The binder covered a surface of the energy transducer TonB from Mesonia made up of an exposed β-strand edge, a neighbouring helix and nearby aromatic residues, with basic side chains on adjoining strands. All structures and outcomes here were predicted computationally, and none was tested by experiment.

Target sequence: MKRFILFLFILSSPIAFSQVSGNTVTSKEKAPIWPGCEEVKVKADCFNKMLSKHIQQNFTFPKEYTSADKGSKVIVRFVIDKRGEPAIKKVTGGKPYLQEAAKKIILSIPKMQPGSLNGEPRAISYAVPFNF

Starting minibinder (65 residues): QKLNFSIFSQRELVEMAIFEIGEGRQLGMSDEEMRDYLRDWLRKNYGVSDPEAVIDEAMAEYEAQ

Folding the sequences together gives this model.
């Protein structure tokens, strides 16, 4: 639910022009480039679309899954590292077999062109809440 | 049956936290009250177990505006 965006524009003010400082460089973070997104203008949108498709097409419920697991929440934190490869940072919630299923789908993300910050390759972090 | 999920980049979490800071400041929240709120909010909704990096970045960017 992303309805909080509406309130940002009511508060706009022209008074703020003089507050730019030498340390307020807007972060020039660039998303990783998923294979097939090389010609897309907004790389971050393409990454999200491709990851969503990857999960939708390749995820399978583990054999241990039962109706008692419905509504379980597992949150995976991962990076696409400086080499363009997925790496798990943390997994929370749910039973071990749900966590393993979530980790498995994230670790099957293909190697890609890494993201960057100010032109330097950098690990780009993500959070993916799964609801079983 | 369907698997439901959402995808959030670190940058998106920072941008959402900046918005939350603006809302909290208008309600008169102190810096410490705001940090406590953001810690719970990030942990509960996004599974961020070490939220300080997101909070520090959001607070710094908000103050630089």
């Amino acid at each position: 639910m992303k309805r909080f965006i509406l309130f940002l524009f009511i508060l706009s003010s022209p008074i703020a022009f003089s507050q730019v400082s030498g340390n307020t460089v807007t972060s020039k973070e660039k998303a990783p480039i998923w294979p097939g997104c090389e010609e897309v203008k907004v790389k971050a949108d393409c990454f999200n679309k491709m990851l969503s498709k990857h999960i939708q097409q390749n995820f399978t419920f583990p054999k241990e899954y039962t109706s008692a697991d419905k509504g379980s929440k597992v949150i995976v934190r991962f990076v696409i590292d400086k080499r363009g490869e997925p790496a798990i940072k943390k997994v929370t919630g749910g039973k071990p077999y749900l966590q393993e299923a979530a980790k498995k789908i994230i670790l099957s993300i293909p190697k890609m062109q890494p993201g960057s910050l100010n032109g330097e390759p950098r690990a780009i972090s993500y959070a993916v809440p799964f609801n079983f | 049956q369907k698997l439901n999920f959402s995808i959030f980049s670190q940058r998106e979490l920072v941008e959402m936290a900046i918005f939350e800071i603006g809302e909290g400041r208008q309600l008169g929240m102190s810096d410490e009250e705001m940090r406590d709120y953001l810690r719970d909010w990030l942990r509960k909704n996004y599974g961020v177990s070490d939220p300080e990096a997101v909070i520090d970045e959001a607070m710094a960017e908000y103050e630089a505006q």

In the starting design, the first lead, binder residues Asn4, Ser6, Phe8 and Gln10 made backbone hydrogen bonds with target Asn131, Pro129, Ala127 and Ser125, respectively. The binder's Leu3, Phe5 and Ile7 side chains lay along a largely hydrophobic surface beside this strand pairing.

## Round 1

Computed binding went down sharply with F8K, S9D and F19L. Binder Phe8 had rested against target Pro129, and binder Ser9 against target Tyr126, while Phe19 had no lasting contact. Charges in the pairing strand may have disturbed it, but no reliable pose remained to examine.

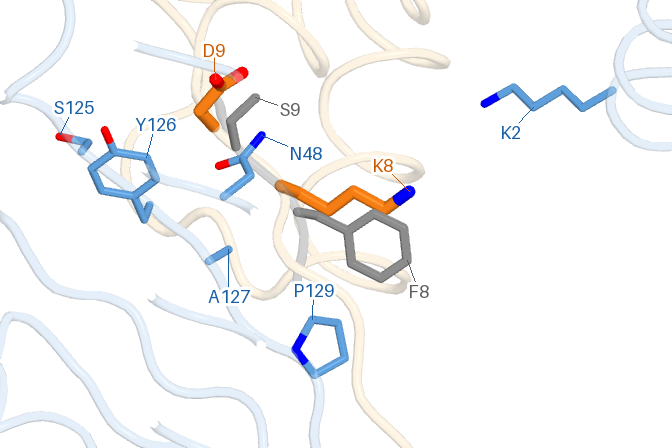
F8K and S9D near target Tyr126, Ala127 and Pro129, with old side chains gray, new ones orange and target residues blue. Dashes in these pictures mark polar contacts in a single prediction; a bond that most other predictions lack is treated as absent in the text.

## Round 2

The combination of F8W, S9M and R11K ranked lower than the current lead, and its placement was uncertain. Binder Arg11 had only grazed target Glu29, so the added bulk beside target Pro129 and Tyr126 seemed a likelier cause than the exchange of basic residues.

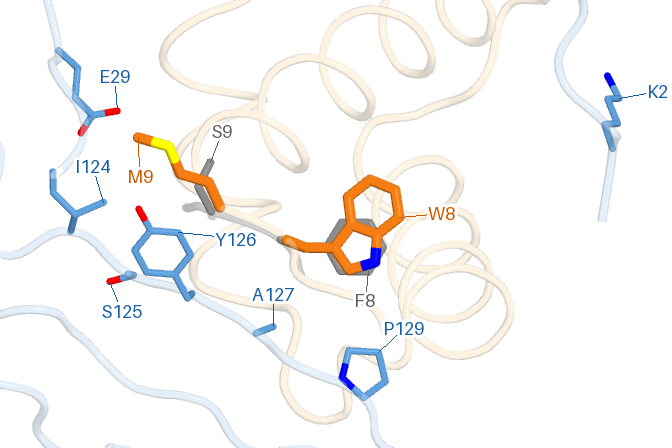
F8W and S9M with target Ser125, Tyr126, Ala127 and Pro129.

## Round 3

K44Y and Y46K were predicted to impair binding. The binder shifted, losing light contacts with target Lys73, Ile75, Arg77 and Ala127, and its new Lys46 scarcely reached target Pro129. Binder Ser49 also left target Lys90. New contacts with target Pro129 and Phe17 apparently did not compensate.

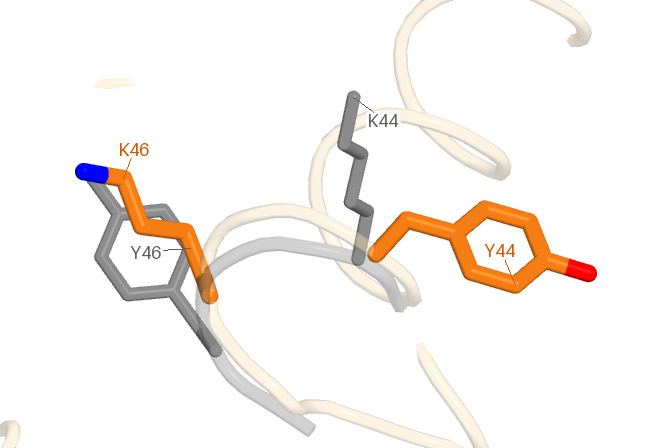
Y46K and K44Y, with the old binder superimposed on the new pose.

## Round 4

With S9I and K44E, the design ranked far lower and had no dependable pose. A branched isoleucine may have crowded target Tyr126, although its effect could not be separated from the charge reversal near target Lys73.

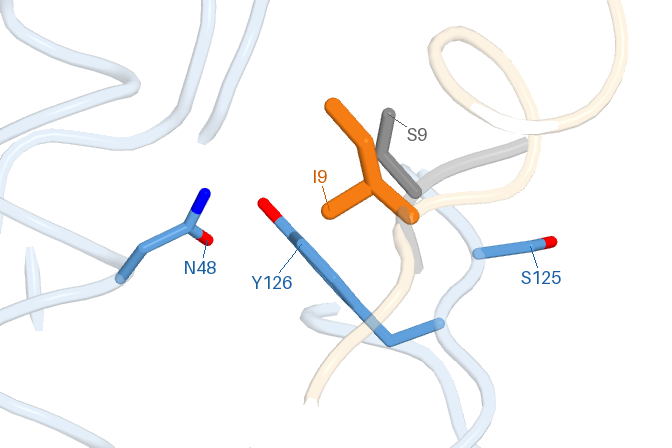
S9I beside target Asn48, Ser125 and Tyr126.

## Round 5

F8L and E20K lowered computed binding, leaving the starting design as the current lead. Leucine removed the aromatic ring next to target Pro129, whereas binder Glu20 had no regular target partner. The variant could not be placed reliably, and the cause remained unresolved.

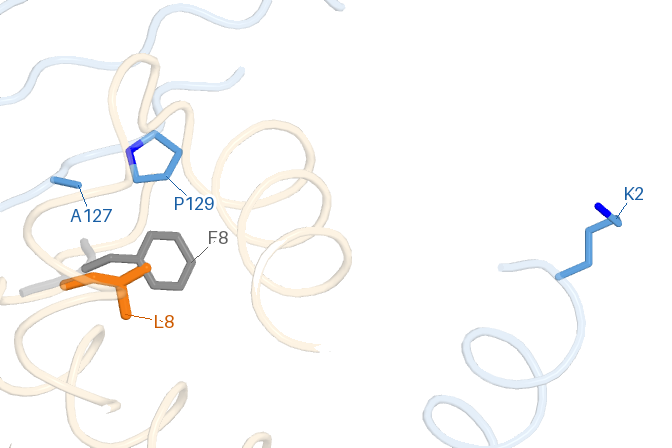
F8L near target Ala127 and Pro129.

## Round 6

Q10D, E12Q and Y46F were predicted to improve binding and were carried forward. Binder Asp10 kept the backbone hydrogen bond to target Ser125 and added a salt bridge to target Arg77. Binder Gln12 and Phe46 touched the target as lightly as their predecessors. The new charge pair was the most plausible explanation, though it was not tested alone.

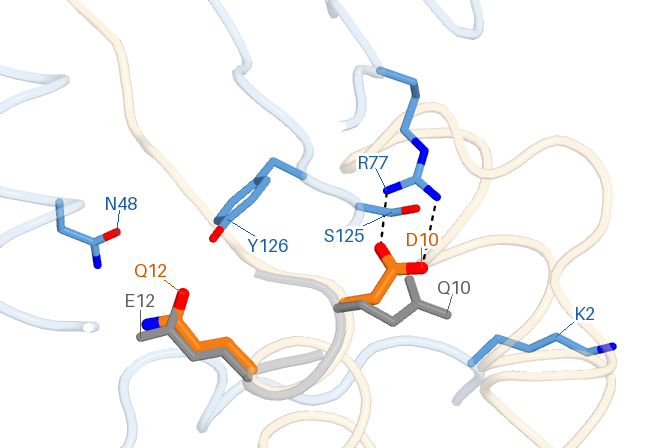
Q10D and E12Q with target Asn48, Arg77 and Ser125.

## Round 7

Computed binding went up with S6M and S49D, and both joined the current lead. Binder Met6 preserved the backbone hydrogen bond to target Pro129. Where binder Ser49 had only brushed target Lys90, aspartate lay against it and formed a salt bridge, suggesting again that acidic side chains suited this basic patch.

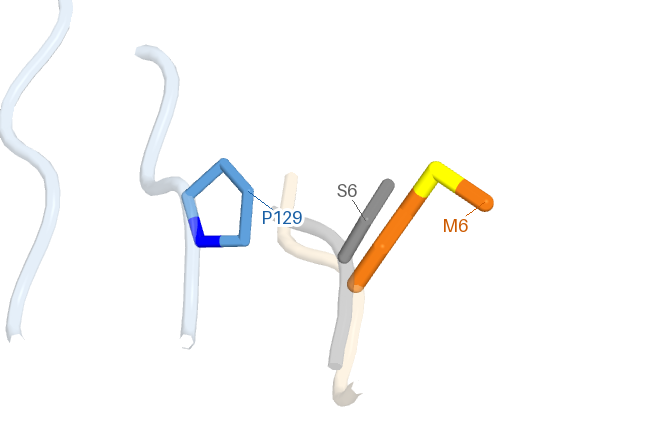
S6M beside target Pro129.

## Round 8

M6K, F8K and Q12E left computed binding essentially unchanged and were not retained. Both lysines maintained the backbone pairing, and binder Lys6 and Phe46 took over the contact Phe8 had made with target Pro129. Binder Glu12 hydrogen-bonded to target Asn48. Lysine at position 8 was thus tolerated here, which cast suspicion on its companions in round 1.

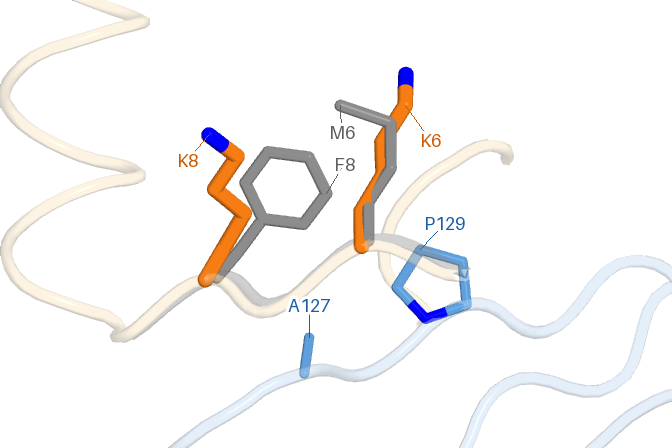
F8K and M6K with target Ala127 and Pro129.

## Round 9

F5H together with E23F was predicted to impair binding severely. Like phenylalanine, binder His5 sat against target Ser52, Ile55, Gln56 and Phe130, and it even added a hydrogen bond to Ser52. Binder position 23 had no stable target contact either way. The contacts did not explain the loss, although burying a more polar ring may have been costly.

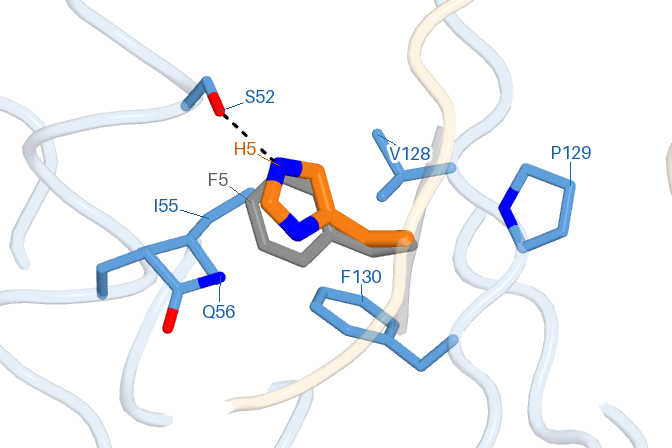
F5H among target Ser52, Ile55, Gln56 and Phe130.

## Round 10

The variant carrying L3Q and F8Y ranked far lower. Binder Leu3 had nestled among target Phe59, Phe61, Phe130 and Phe132, whereas glutamine hydrogen-bonded to the backbone of target Asn131. The pose moved, and binder Asn4 and Met6 lost their strand pairing. Since binder Tyr8 kept the contacts of phenylalanine, loss of the hydrophobic anchor was the likelier cause.

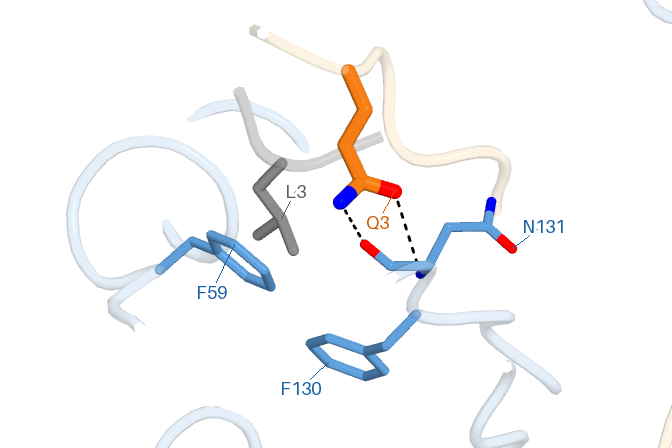
L3Q near target Phe59, Phe130 and Asn131, with the old binder superimposed on the new pose.

## Round 11

Computed binding went down with F19M and F46W. Binder position 19 still had no lasting target contact. Binder Trp46 and Met6 settled against target Pro129, while binder Phe8 lost that contact, so the larger ring may have competed for limited space.

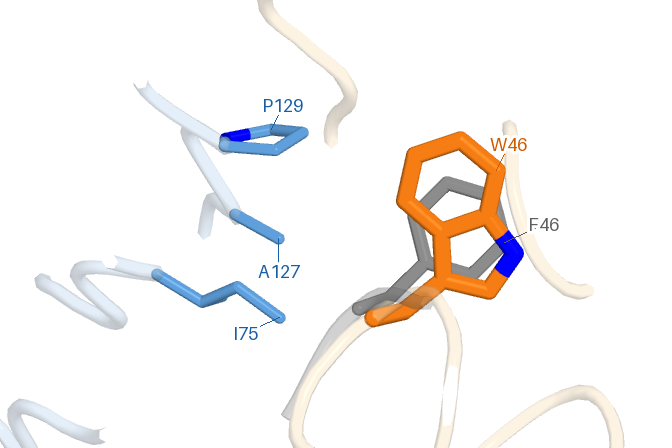
F46W with target Ile75, Ala127 and Pro129.

## Round 12

D10H and M16W brought a large fall in computed binding. Binder His10 retained the backbone bond to target Ser125 but lost the salt bridge to target Arg77, consistent with a role for negative charge here. Binder Trp16 reached Phe9 and Ile10 in the target's hydrophobic N-terminal segment without rescuing the design.

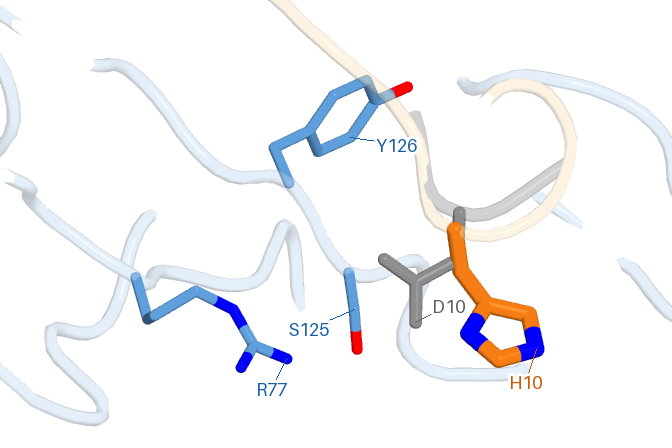
D10H beside target Arg77, Ser125 and Tyr126.

## Round 13

With F8A and E63A, the design ranked higher and became the current lead. Binder Ala8 kept the backbone bond to target Ala127, while binder Met6 replaced the missing ring against target Pro129. The binder's Ile7 backbone and Gln12 gained hydrogen bonds to target Asn48. A smaller residue may have let the strand seat better, although E63A, outside the interface, could also have contributed.

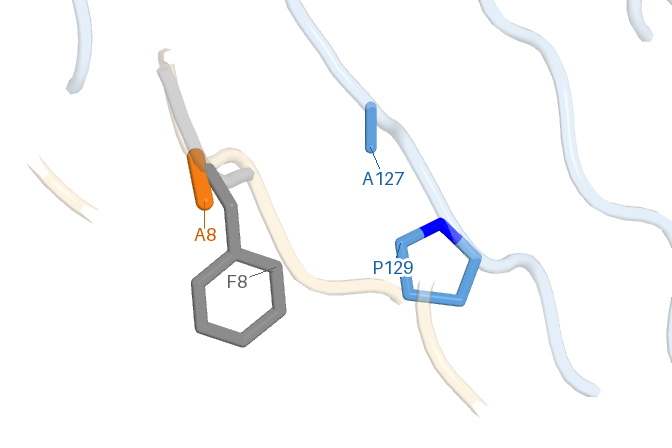
F8A near target Ala127 and Pro129.

## Round 14

I7S and N45Q were predicted to impair binding greatly, and no trustworthy pose emerged. Binder Ile7 had fitted against target Asn48, Leu51 and Ser52, a site that a small polar serine would probably fill poorly. Lengthening binder Asn45 may also have disturbed its hydrogen bond to target Lys73.

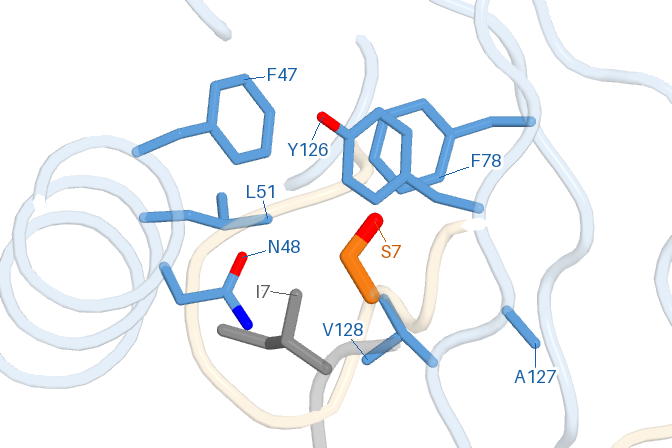
I7S near target Asn48, Leu51 and Val128, with the variant overlaid on the earlier design's pose.

## Round 15

After K2H and F19K, the design ranked about level with the current lead, which was kept. Binder His2, like lysine, only skimmed target Phe61 and Asn131, and position 19 remained without a consistent partner. Neither side chain appeared important to the interface.

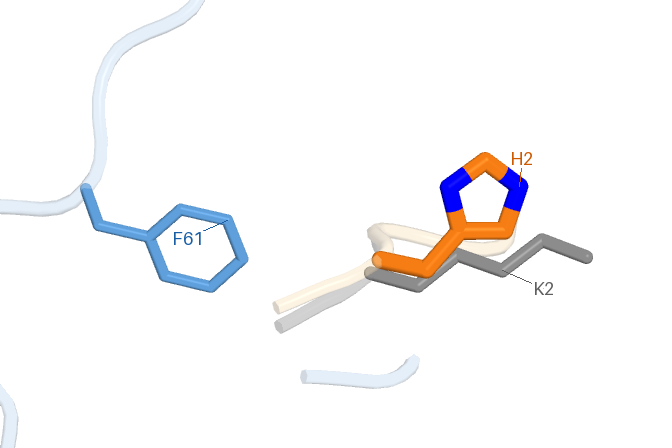
K2H beside target Phe61.

## Round 16

Computed binding went down steeply with Q12E and G47V, and the binder's position became uncertain. Binder Gln12 had hydrogen-bonded to target Asn48, but glutamate had done so too in round 8. Suspicion therefore fell on replacing binder Gly47, whose backbone bonded to target Lys90. Glycine allows loop conformations that valine adopts poorly.

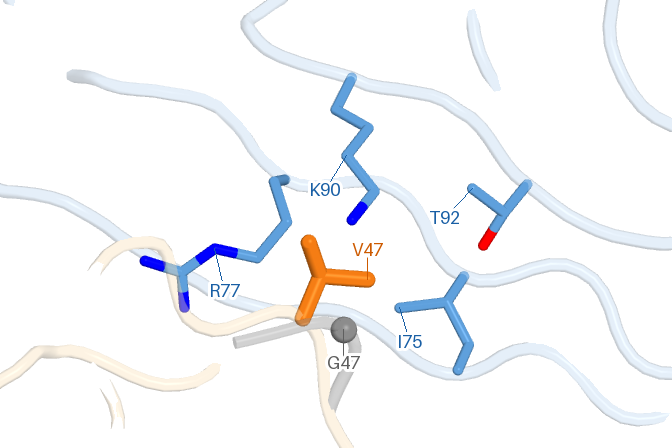
G47V near target Ile75, Arg77 and Lys90, with the variant overlaid on the earlier design's pose.

## Round 17

K2H, E15K and N45D made little difference to predicted binding and were not adopted. Binder positions 2 and 15 stayed peripheral, while Asp45 turned a hydrogen bond with target Lys73 into a salt bridge. An extra charge pair thus did not guarantee a gain, perhaps because it replaced an already adequate polar contact.

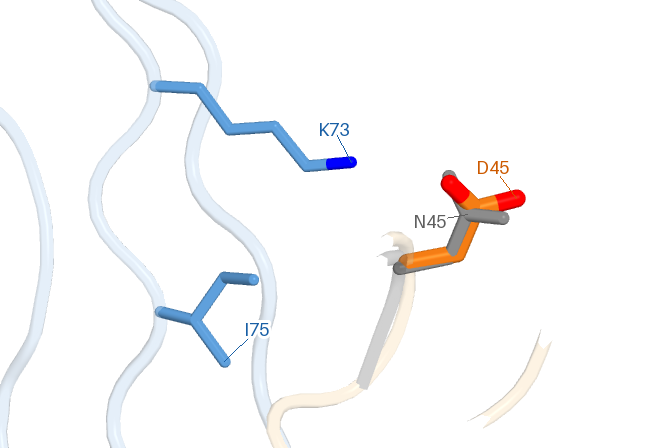
N45D with target Lys73 and Ile75.

## Round 18

The substitutions N4Q and S9R ranked far below the current lead and yielded no credible pose. Binder Asn4 had paired with target Asn131 through its backbone, which glutamine could in principle preserve. Arginine may have fitted poorly beside target Tyr126, in keeping with the earlier losses whenever binder Ser9 was replaced.

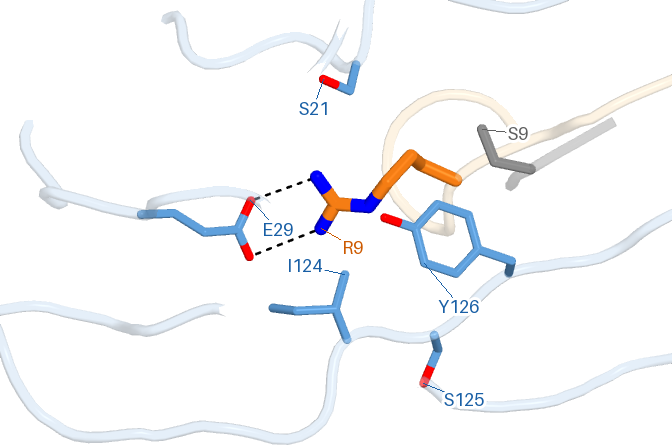
S9R near target Glu29, Ile124, Ser125 and Tyr126.

## Round 19

Q1M, K2R and I7E were predicted to impair binding substantially, and the complex could not be modelled with confidence. Binder Gln1 had lain against target Phe61 and Tyr65, while Lys2 made only glancing contacts. Placing a charge in the hydrophobic site of binder Ile7, beside target Leu51, was probably the most disruptive change.

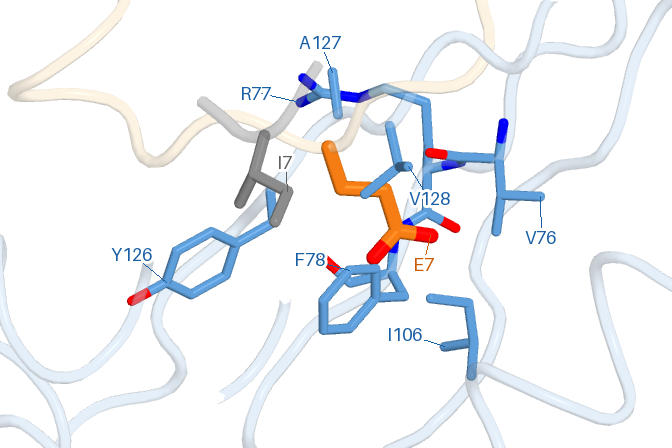
I7E near target Phe78, Tyr126 and Val128, with the variant overlaid on the earlier design's pose.

## Final design and target preferences

The best design came from round 13 and carried S6M, F8A, Q10D, E12Q, Y46F, S49D and E63A. It ranked far higher than the starting design, and its interface was predicted with confidence.

Final sequence: QKLNFMIASDRQLVEMAIFEIGEGRQLGMSDEEMRDYLRDWLRKNFGVDDPEAVIDEAMAEYAAQ

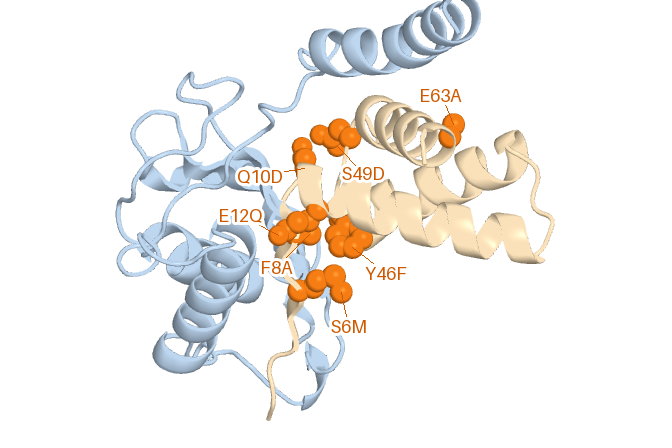
The final complex, with the target pale blue, the binder pale orange and side chains that differ from the start as orange spheres.

The predictions favored a binder whose positions 4, 6, 8 and 10 paired through the backbone with the target strand from Ser125 to Asn131. Hydrophobic binder side chains appeared to anchor this pairing: Leu3 among the target's phenylalanines, Phe5 against target Ile55 and Phe130, and Ile7 beside target Leu51. Alanine sufficed at binder position 8 when Met6 and Phe46 covered target Pro129.

Around this core, the favored design placed Asp10 and Asp49 opposite target Arg77 and Lys90, and hydrogen-bonding side chains at positions 12 and 45 opposite target Asn48 and Lys73. The predictions disfavored polar or charged residues at binder positions 3, 5 and 7, lysine or tryptophan at 46, and replacement of binder Ser9, Asp10 or Gly47. Because substitutions always came in groups, each of these preferences remained an inference.